# Designing a minibinder for a BRCT domain-containing protein

The target is a BRCT domain-containing protein from Mesangiospermae.

Target sequence: MTEGSSPAKTFVGVRFLLLGFDPFDEHQVRSKLVDCGGEDVAYYSPNCTHVIVDKIVYDDPVCVAARNDAKTLVTALWVHHSFDVGLPIDPTSALLEAGDLFH

Starting binder: MSKRERMIRKLRKNVKRAKKLAPYFSSAKYAARKMEEAIEELKNAKSKEELEKVYKRARARLLEAMGVIEFHEKVLAQ

A model of the two together, with the target as the first chain:
């Protein structure tokens, strides 16, 4: 059974920039985004809505810029998870659910 | 037990959880792979400085994976 056998629209309105991925992970993430309505942009610009990184490094200049410009900053796991559920999950909720379990 | 060993143990437990979900959810399959990679990085870290970098990455992988695992486990339990 193929989840999303219909042309899914999960990522319609997402104009994304992928940063920091190895080629295999990048292909997997890009394919899901594009196949489900996302638009691959060439570089960081006002048109970019989502910055998708392999790892969030809080003080990395692109992560600071994304937060300052109110762009959605997420990891590849957000893409895979949203794909699985068929809608873009709340990235804030995903981070909160992951919480610090090492209290 | 060392900080490294505790992290590897936690990652291994969560790889098992994620692998049970992986036939159903590609996010769980992805999470398991990234945690397995983190385990290998922890095992192979050779200096204190390298271990600190690798540990921070492993912790981030673990935390985001646990959120996804918990979400899907709740869905399957209901």
């Amino acid at each position: 059974m193929t989840e999303g056998s219909s042309p899914a629209k999960t990522f319609v309105g997402v104009r994304f920039l992928l940063l920091g991925f190895d080629p295999f992970d990048e292909h997997q993430v890009r394919s899901k985004l594009v196949d489900c309505g996302g638009e691959d942009v060439a570089y960081y610009s006002p048109n970019c809505t989502h910055v998708i990184v392999d790892k969030i490094v809080y003080d990395d200049p692109v992560c600071v810029a994304a937060r300052n410009d109110a762009k959605t900053l997420v990891t590849a796991l957000w893409v895979h998870h949203s794909f699985d559920v068929g809608l873009p999950i709340d990235p804030t909720s995903a981070l909160l659910e992951a919480g610090d379990l090492f209290h | 037990m060392s900080k490294r060993e505790r992290m590897i143990r936690k990652l291994r437990k969560n790889v098992k959880r994620a692998k049970k979900l992986a036939p159903y959810f590609s996010s769980a399959k992805y999470a398991a792979r990234k945690m397995e990679e983190a385990i290998e990085e922890l095992k192979n870290a050779k200096s204190k400085e390298e271990l600190e970098k690798v540990y921070k990455r492993a912790r981030a992988r673990l935390l985001e994976a646990m959120g996804v695992i918990e979400f899907h486990e709740k869905v399957l339990a209901q």

All structures and binding effects here are computed estimates, untested by experiment.

## 1. R61M/G67A/H72K

Problem: Binder R61 salt-bridges target D54, G67 grazes target E97 and A98, and H72 rests on target H81. What does R61M/G67A/H72K do?

Solution: Predicted affinity falls sharply, and no reliable pose emerges. The blame cannot be assigned to any one substitution.

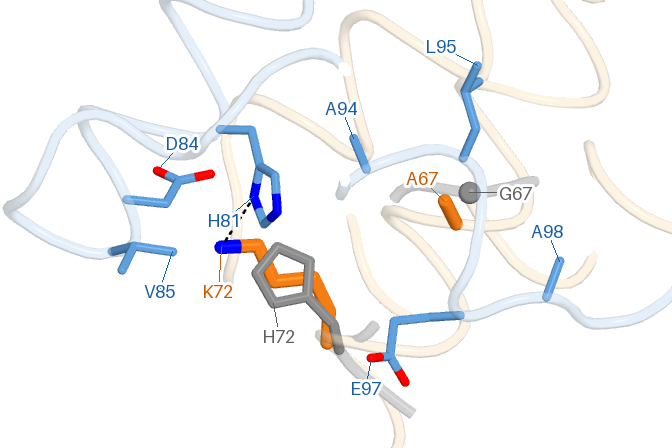
H72K and G67A near target H81 and E97, with old side chains gray, new ones orange and target residues blue. These views use one predicted model apiece and draw its polar contacts as dashes; only those that persist from model to model count as bonds in the text.

## 2. L63K/E64I/V68L

Problem: Binder L63 hardly touches the target, E64 hydrogen-bonds to target T75, and V68 packs against target L77 and H81. How does L63K/E64I/V68L fare?

Solution: It is expected to be a much weaker binder, with no dependable pose. Isoleucine cannot make glutamate's hydrogen bond, which may contribute.

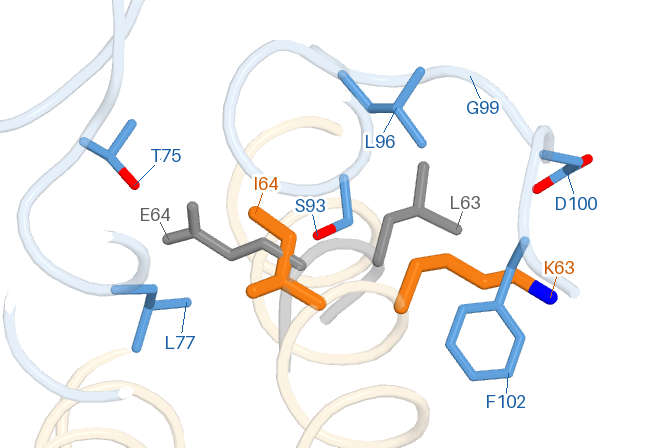
E64I and L63K with target T75, L77 and D100.

## 3. G67P

Problem: Binder G67, in helix 3, only brushes target E97 and A98. What follows from G67P?

Solution: Binding is predicted to strengthen, making this the baseline. P67 packs against target E97, while binder R57 loses its packing on target K55. Proline usually strains helices, but here its ring may add useful surface or adjust the helix.

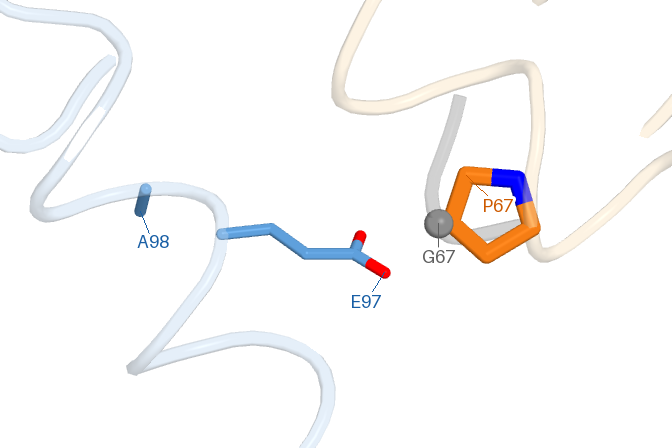
G67P beside target E97 and A98.

## 4. V68H

Problem: Binder V68 lies against target L77 and H81. How does V68H compare?

Solution: Predicted affinity falls. H68 keeps both contacts and adds a hydrogen bond to target H81, so the contacts do not explain the loss.

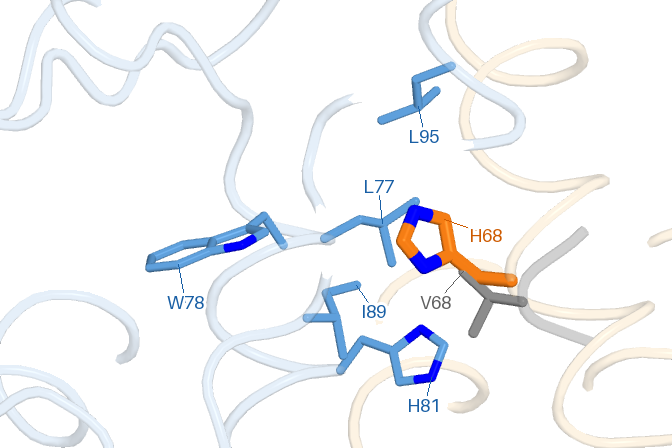
V68H among target L77, H81 and I89.

## 5. R57N/H72F

Problem: In the baseline, binder R57 sits near the like-charged target K55, and H72 skims target H81 and D84. What about R57N/H72F?

Solution: This variant is expected to be a stronger binder and becomes the baseline. N57 hydrogen-bonds to target K55, and F72 packs on target H81, D84 and V85, though binder F71 leaves target H81. Less repulsion and fuller packing could each help.

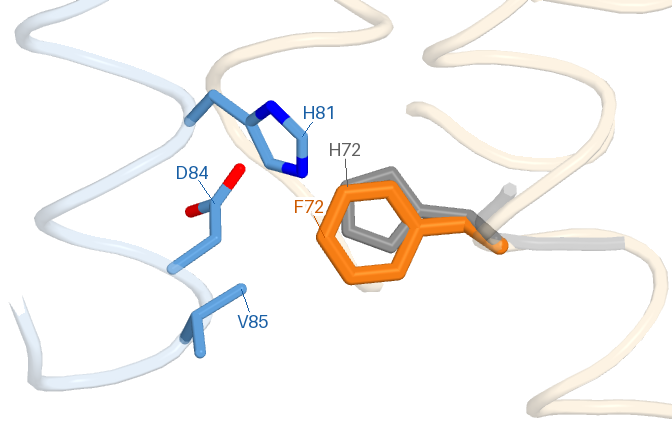
H72F with target H81, D84 and V85.

## 6. L63R/F71Q

Problem: Binder L63 grazes target L95, and F71 rests on target V85. Does L63R/F71Q change anything?

Solution: Predicted affinity holds about level, so the baseline stays. R63 finds no lasting partner, while Q71 hydrogen-bonds to target H81, perhaps offsetting the lost packing.

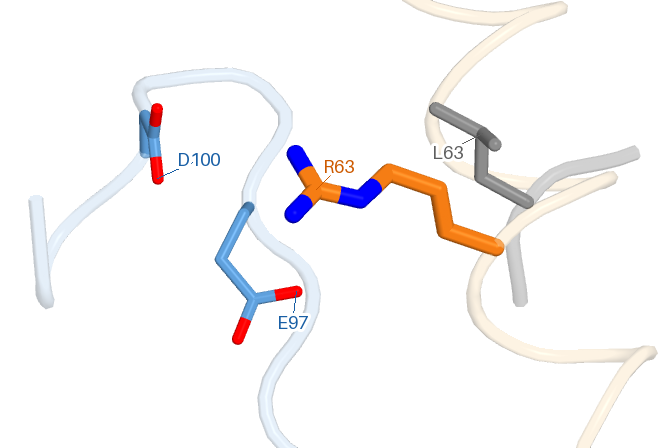
L63R near target E97 and D100.

## 7. A38L/M66R/F72K

Problem: Binder A38 and M66 make no stable target contact, while F72 covers target H81, D84 and V85. Where does A38L/M66R/F72K lead?

Solution: It is predicted to weaken binding greatly. L38 and R66 remain unengaged, while K72 hydrogen-bonds to target H81 and salt-bridges target D84. These bonds may not replace aromatic packing, though the other substitutions could also disturb the fold.

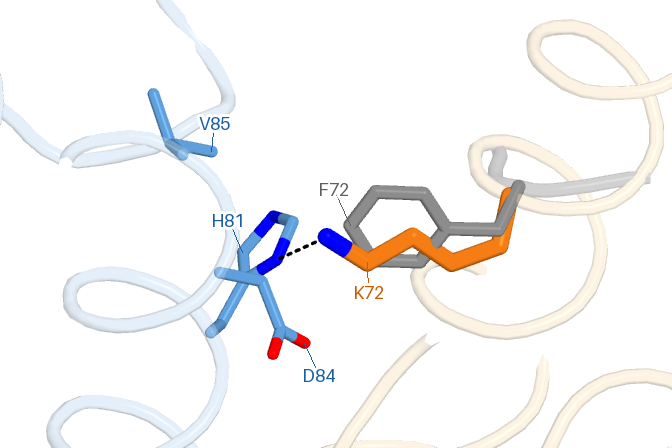
F72K by target H81, D84 and V85, with the designs superimposed.

## 8. R33L/K34E

Problem: Binder R33 packs on target F24 and salt-bridges target D25, while K34 pairs with target D25 and D54. What happens with R33L/K34E?

Solution: Predicted affinity drops steeply, leaving no trustworthy pose. Removing two positive charges and adding a negative one probably clashes with this acidic patch.

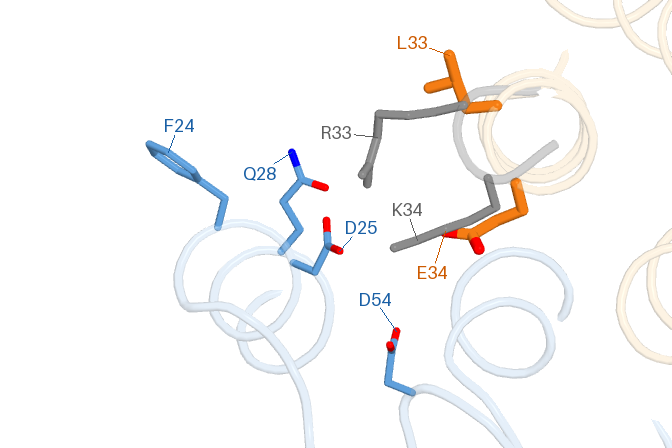
K34E and R33L with target F24, D25 and D54.

## 9. Y30Q/E64Q

Problem: Binder Y30 lies across target A76, L77 and H80, and E64 contacts target T75 and L77. What is the effect of Y30Q/E64Q?

Solution: A far weaker binder is expected, and its placement is uncertain. Glutamine can still hydrogen-bond but lacks tyrosine's broad ring, so lost packing is a plausible cause.

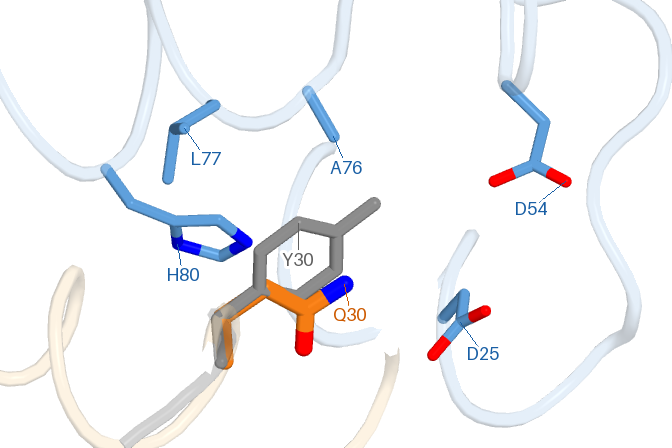
Y30Q with target A76, L77 and H80.

## 10. S27H/R33T

Problem: Binder S27 nestles against target H80 and H81 and hydrogen-bonds to target D84; R33 engages target F24 and D25. How does S27H/R33T do?

Solution: Binding is predicted to weaken severely, without a settled pose. Histidine may crowd serine's niche, and threonine cannot form a salt bridge.

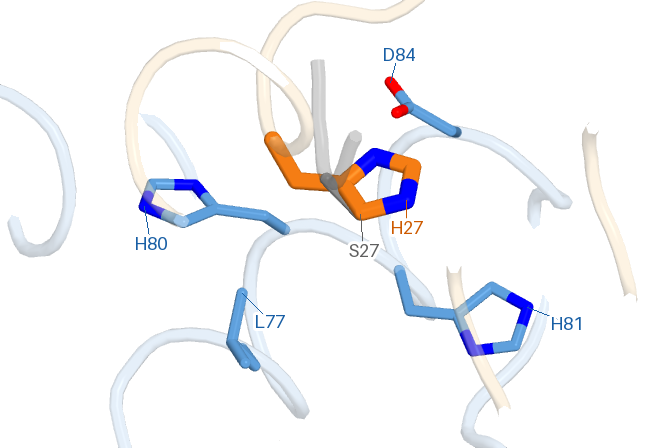
S27H near target H80, H81 and D84.

## 11. A38K/R61M/V68H

Problem: Binder A38 has no steady partner, R61 bonds to target D54, and V68 touches target L77 and H81. What does A38K/R61M/V68H bring?

Solution: Predicted affinity rises, and the baseline takes all three substitutions. K38 stays unengaged, M61 grazes target L77, and H68 again hydrogen-bonds to target H81. Binder F71 regains target H81, while S26 loses its bond to target K32. Since V68H alone was unfavorable, its value seems to depend on the surrounding sequence.

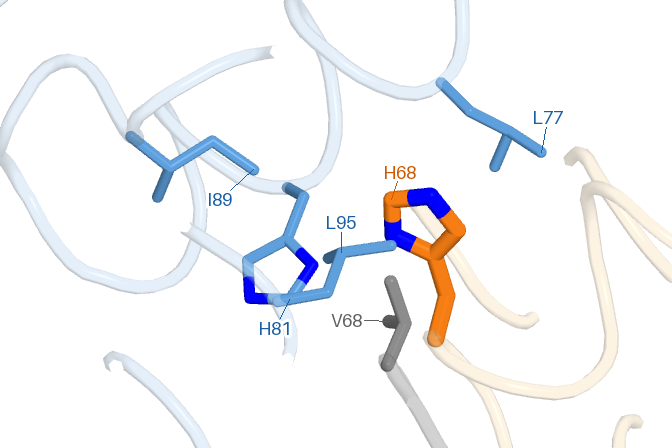
V68H with target L77, H81 and L95.

## 12. N57V/H68Y

Problem: Binder N57 hydrogen-bonds to target K55, and H68 to target H81. What comes of N57V/H68Y?

Solution: Expected affinity falls a long way, and the pose shifts. Both hydrogen bonds vanish: V57 merely packs on target K55, and Y68 lies on target H81, V85 and I89. Binder F71 and F72 lose target H81, possibly displaced by the larger ring.

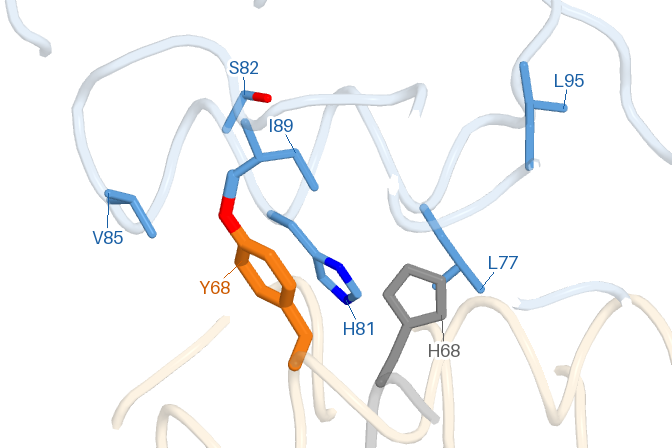
H68Y among target H81, V85 and I89.

## 13. S26Y/R33Y

Problem: Binder S26 hydrogen-bonds to target D84, and R33 contacts target F24, D25 and Q28. How do the tyrosines of S26Y/R33Y compare?

Solution: This is expected to be a much weaker binder, with no convincing pose. Tyrosine may be too bulky for serine's place, and it lacks arginine's charge.

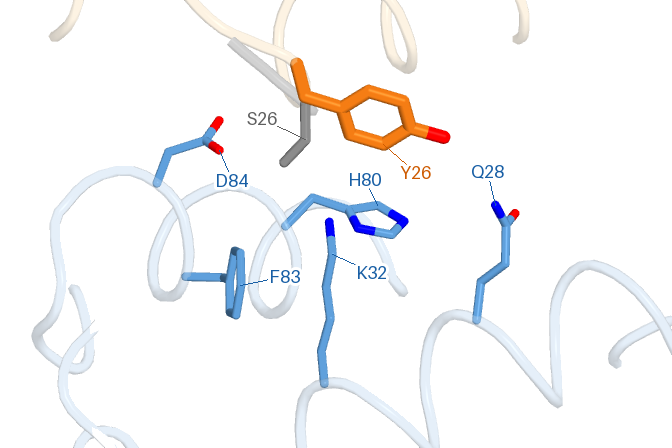
S26Y near target K32, H80 and D84.

## 14. K34G/P67Q

Problem: Binder K34 salt-bridges target D25, while P67 now lacks a steady target contact. What does K34G/P67Q do?

Solution: Predicted affinity plunges, and no clear pose remains. Glycine removes the charge and may loosen helix 2; losing proline could also matter.

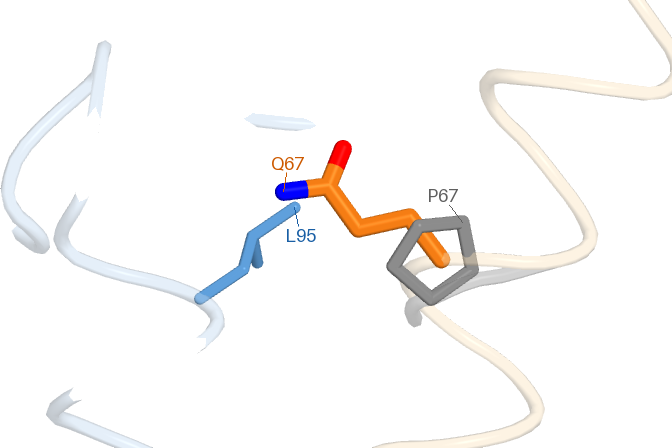
P67Q near target L95, with the designs superimposed.

## 15. A31L/E64M

Problem: Binder A31 just reaches target L77, and E64 hydrogen-bonds to target T75 while packing on target T75 and L77. What follows from A31L/E64M?

Solution: Binding is predicted to weaken greatly, and the binder shifts. L31 packs on target L77, M64 moves to target L95 and L96, and N57 loses its bond to target K55. Crowding or the lost polar anchor may be responsible.

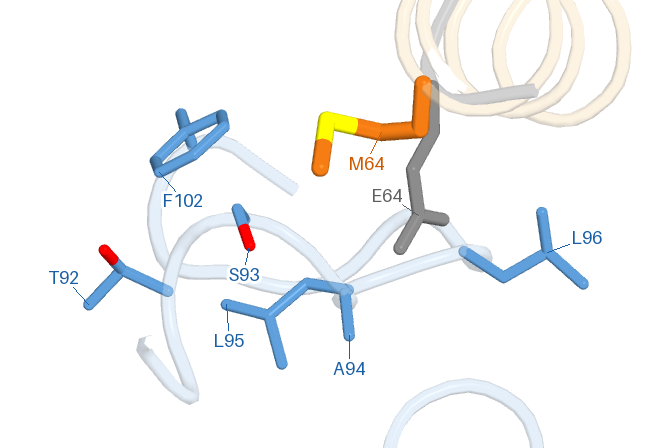
E64M near target L95 and L96, with the designs superimposed.

## 16. Y30P/F71L

Problem: Binder Y30 packs on target A76, L77 and H80, and F71 on target H81 and V85. How does Y30P/F71L fare?

Solution: Predicted affinity is far lower, and the pose is unresolved. Y30P seems the likelier cause, since it removes an aromatic ring and may distort helix 2, whereas variant 6 tolerated a change at position 71.

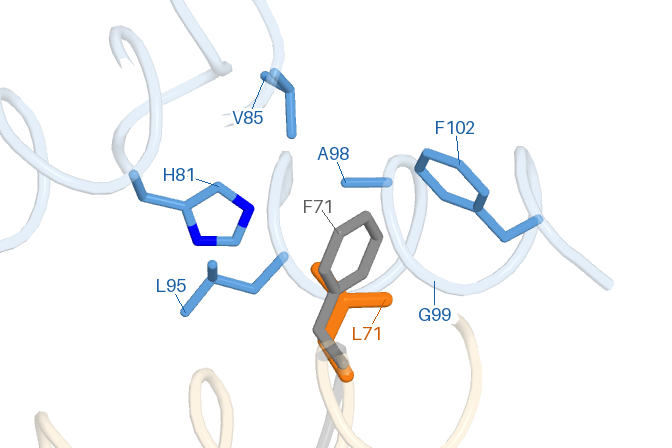
F71L near target H81 and V85, with the designs superimposed.

## What this target wants from a binder

The best design is variant 11, carrying A38K/R57N/R61M/G67P/V68H/H72F. It is expected to be a far stronger binder than the starting design, and its interface is modeled with confidence.

Final binder: MSKRERMIRKLRKNVKRAKKLAPYFSSAKYAARKMEEKIEELKNAKSKEELEKVYKNARAMLLEAMPHIEFFEKVLAQ

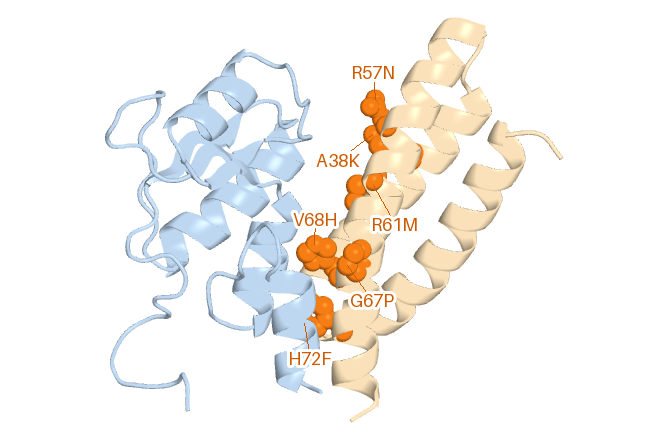
The final complex, with the target pale blue, the binder pale orange and side chains that differ from the start as orange spheres.

On binder helix 2, the predictions favor small hydrogen-bonding serines at 26 and 27 for target D84, an aromatic Y30 across target A76, L77 and H80, and positive R33 and K34 for target D25. Just before that helix, binder F25 also packs on target D84.

On helix 3, they favor neutral, polar N57 beside target K55, E64 bonding to target T75, and H68, F71 and F72 gathered around target H81 and V85. H68 is favored only alongside other substitutions, and position 71 appears more forgiving. Proline at 67 is the only gain traced to a single substitution, although its direct contact does not persist.

The predictions argue against bulk at binder positions 26, 27 and 31, losing the ring at 30 or the positive charge at 33 and 34, replacing E64, and placing tyrosine at 68 or lysine at 72. Each of these came with other substitutions, so its individual cost remains an inference.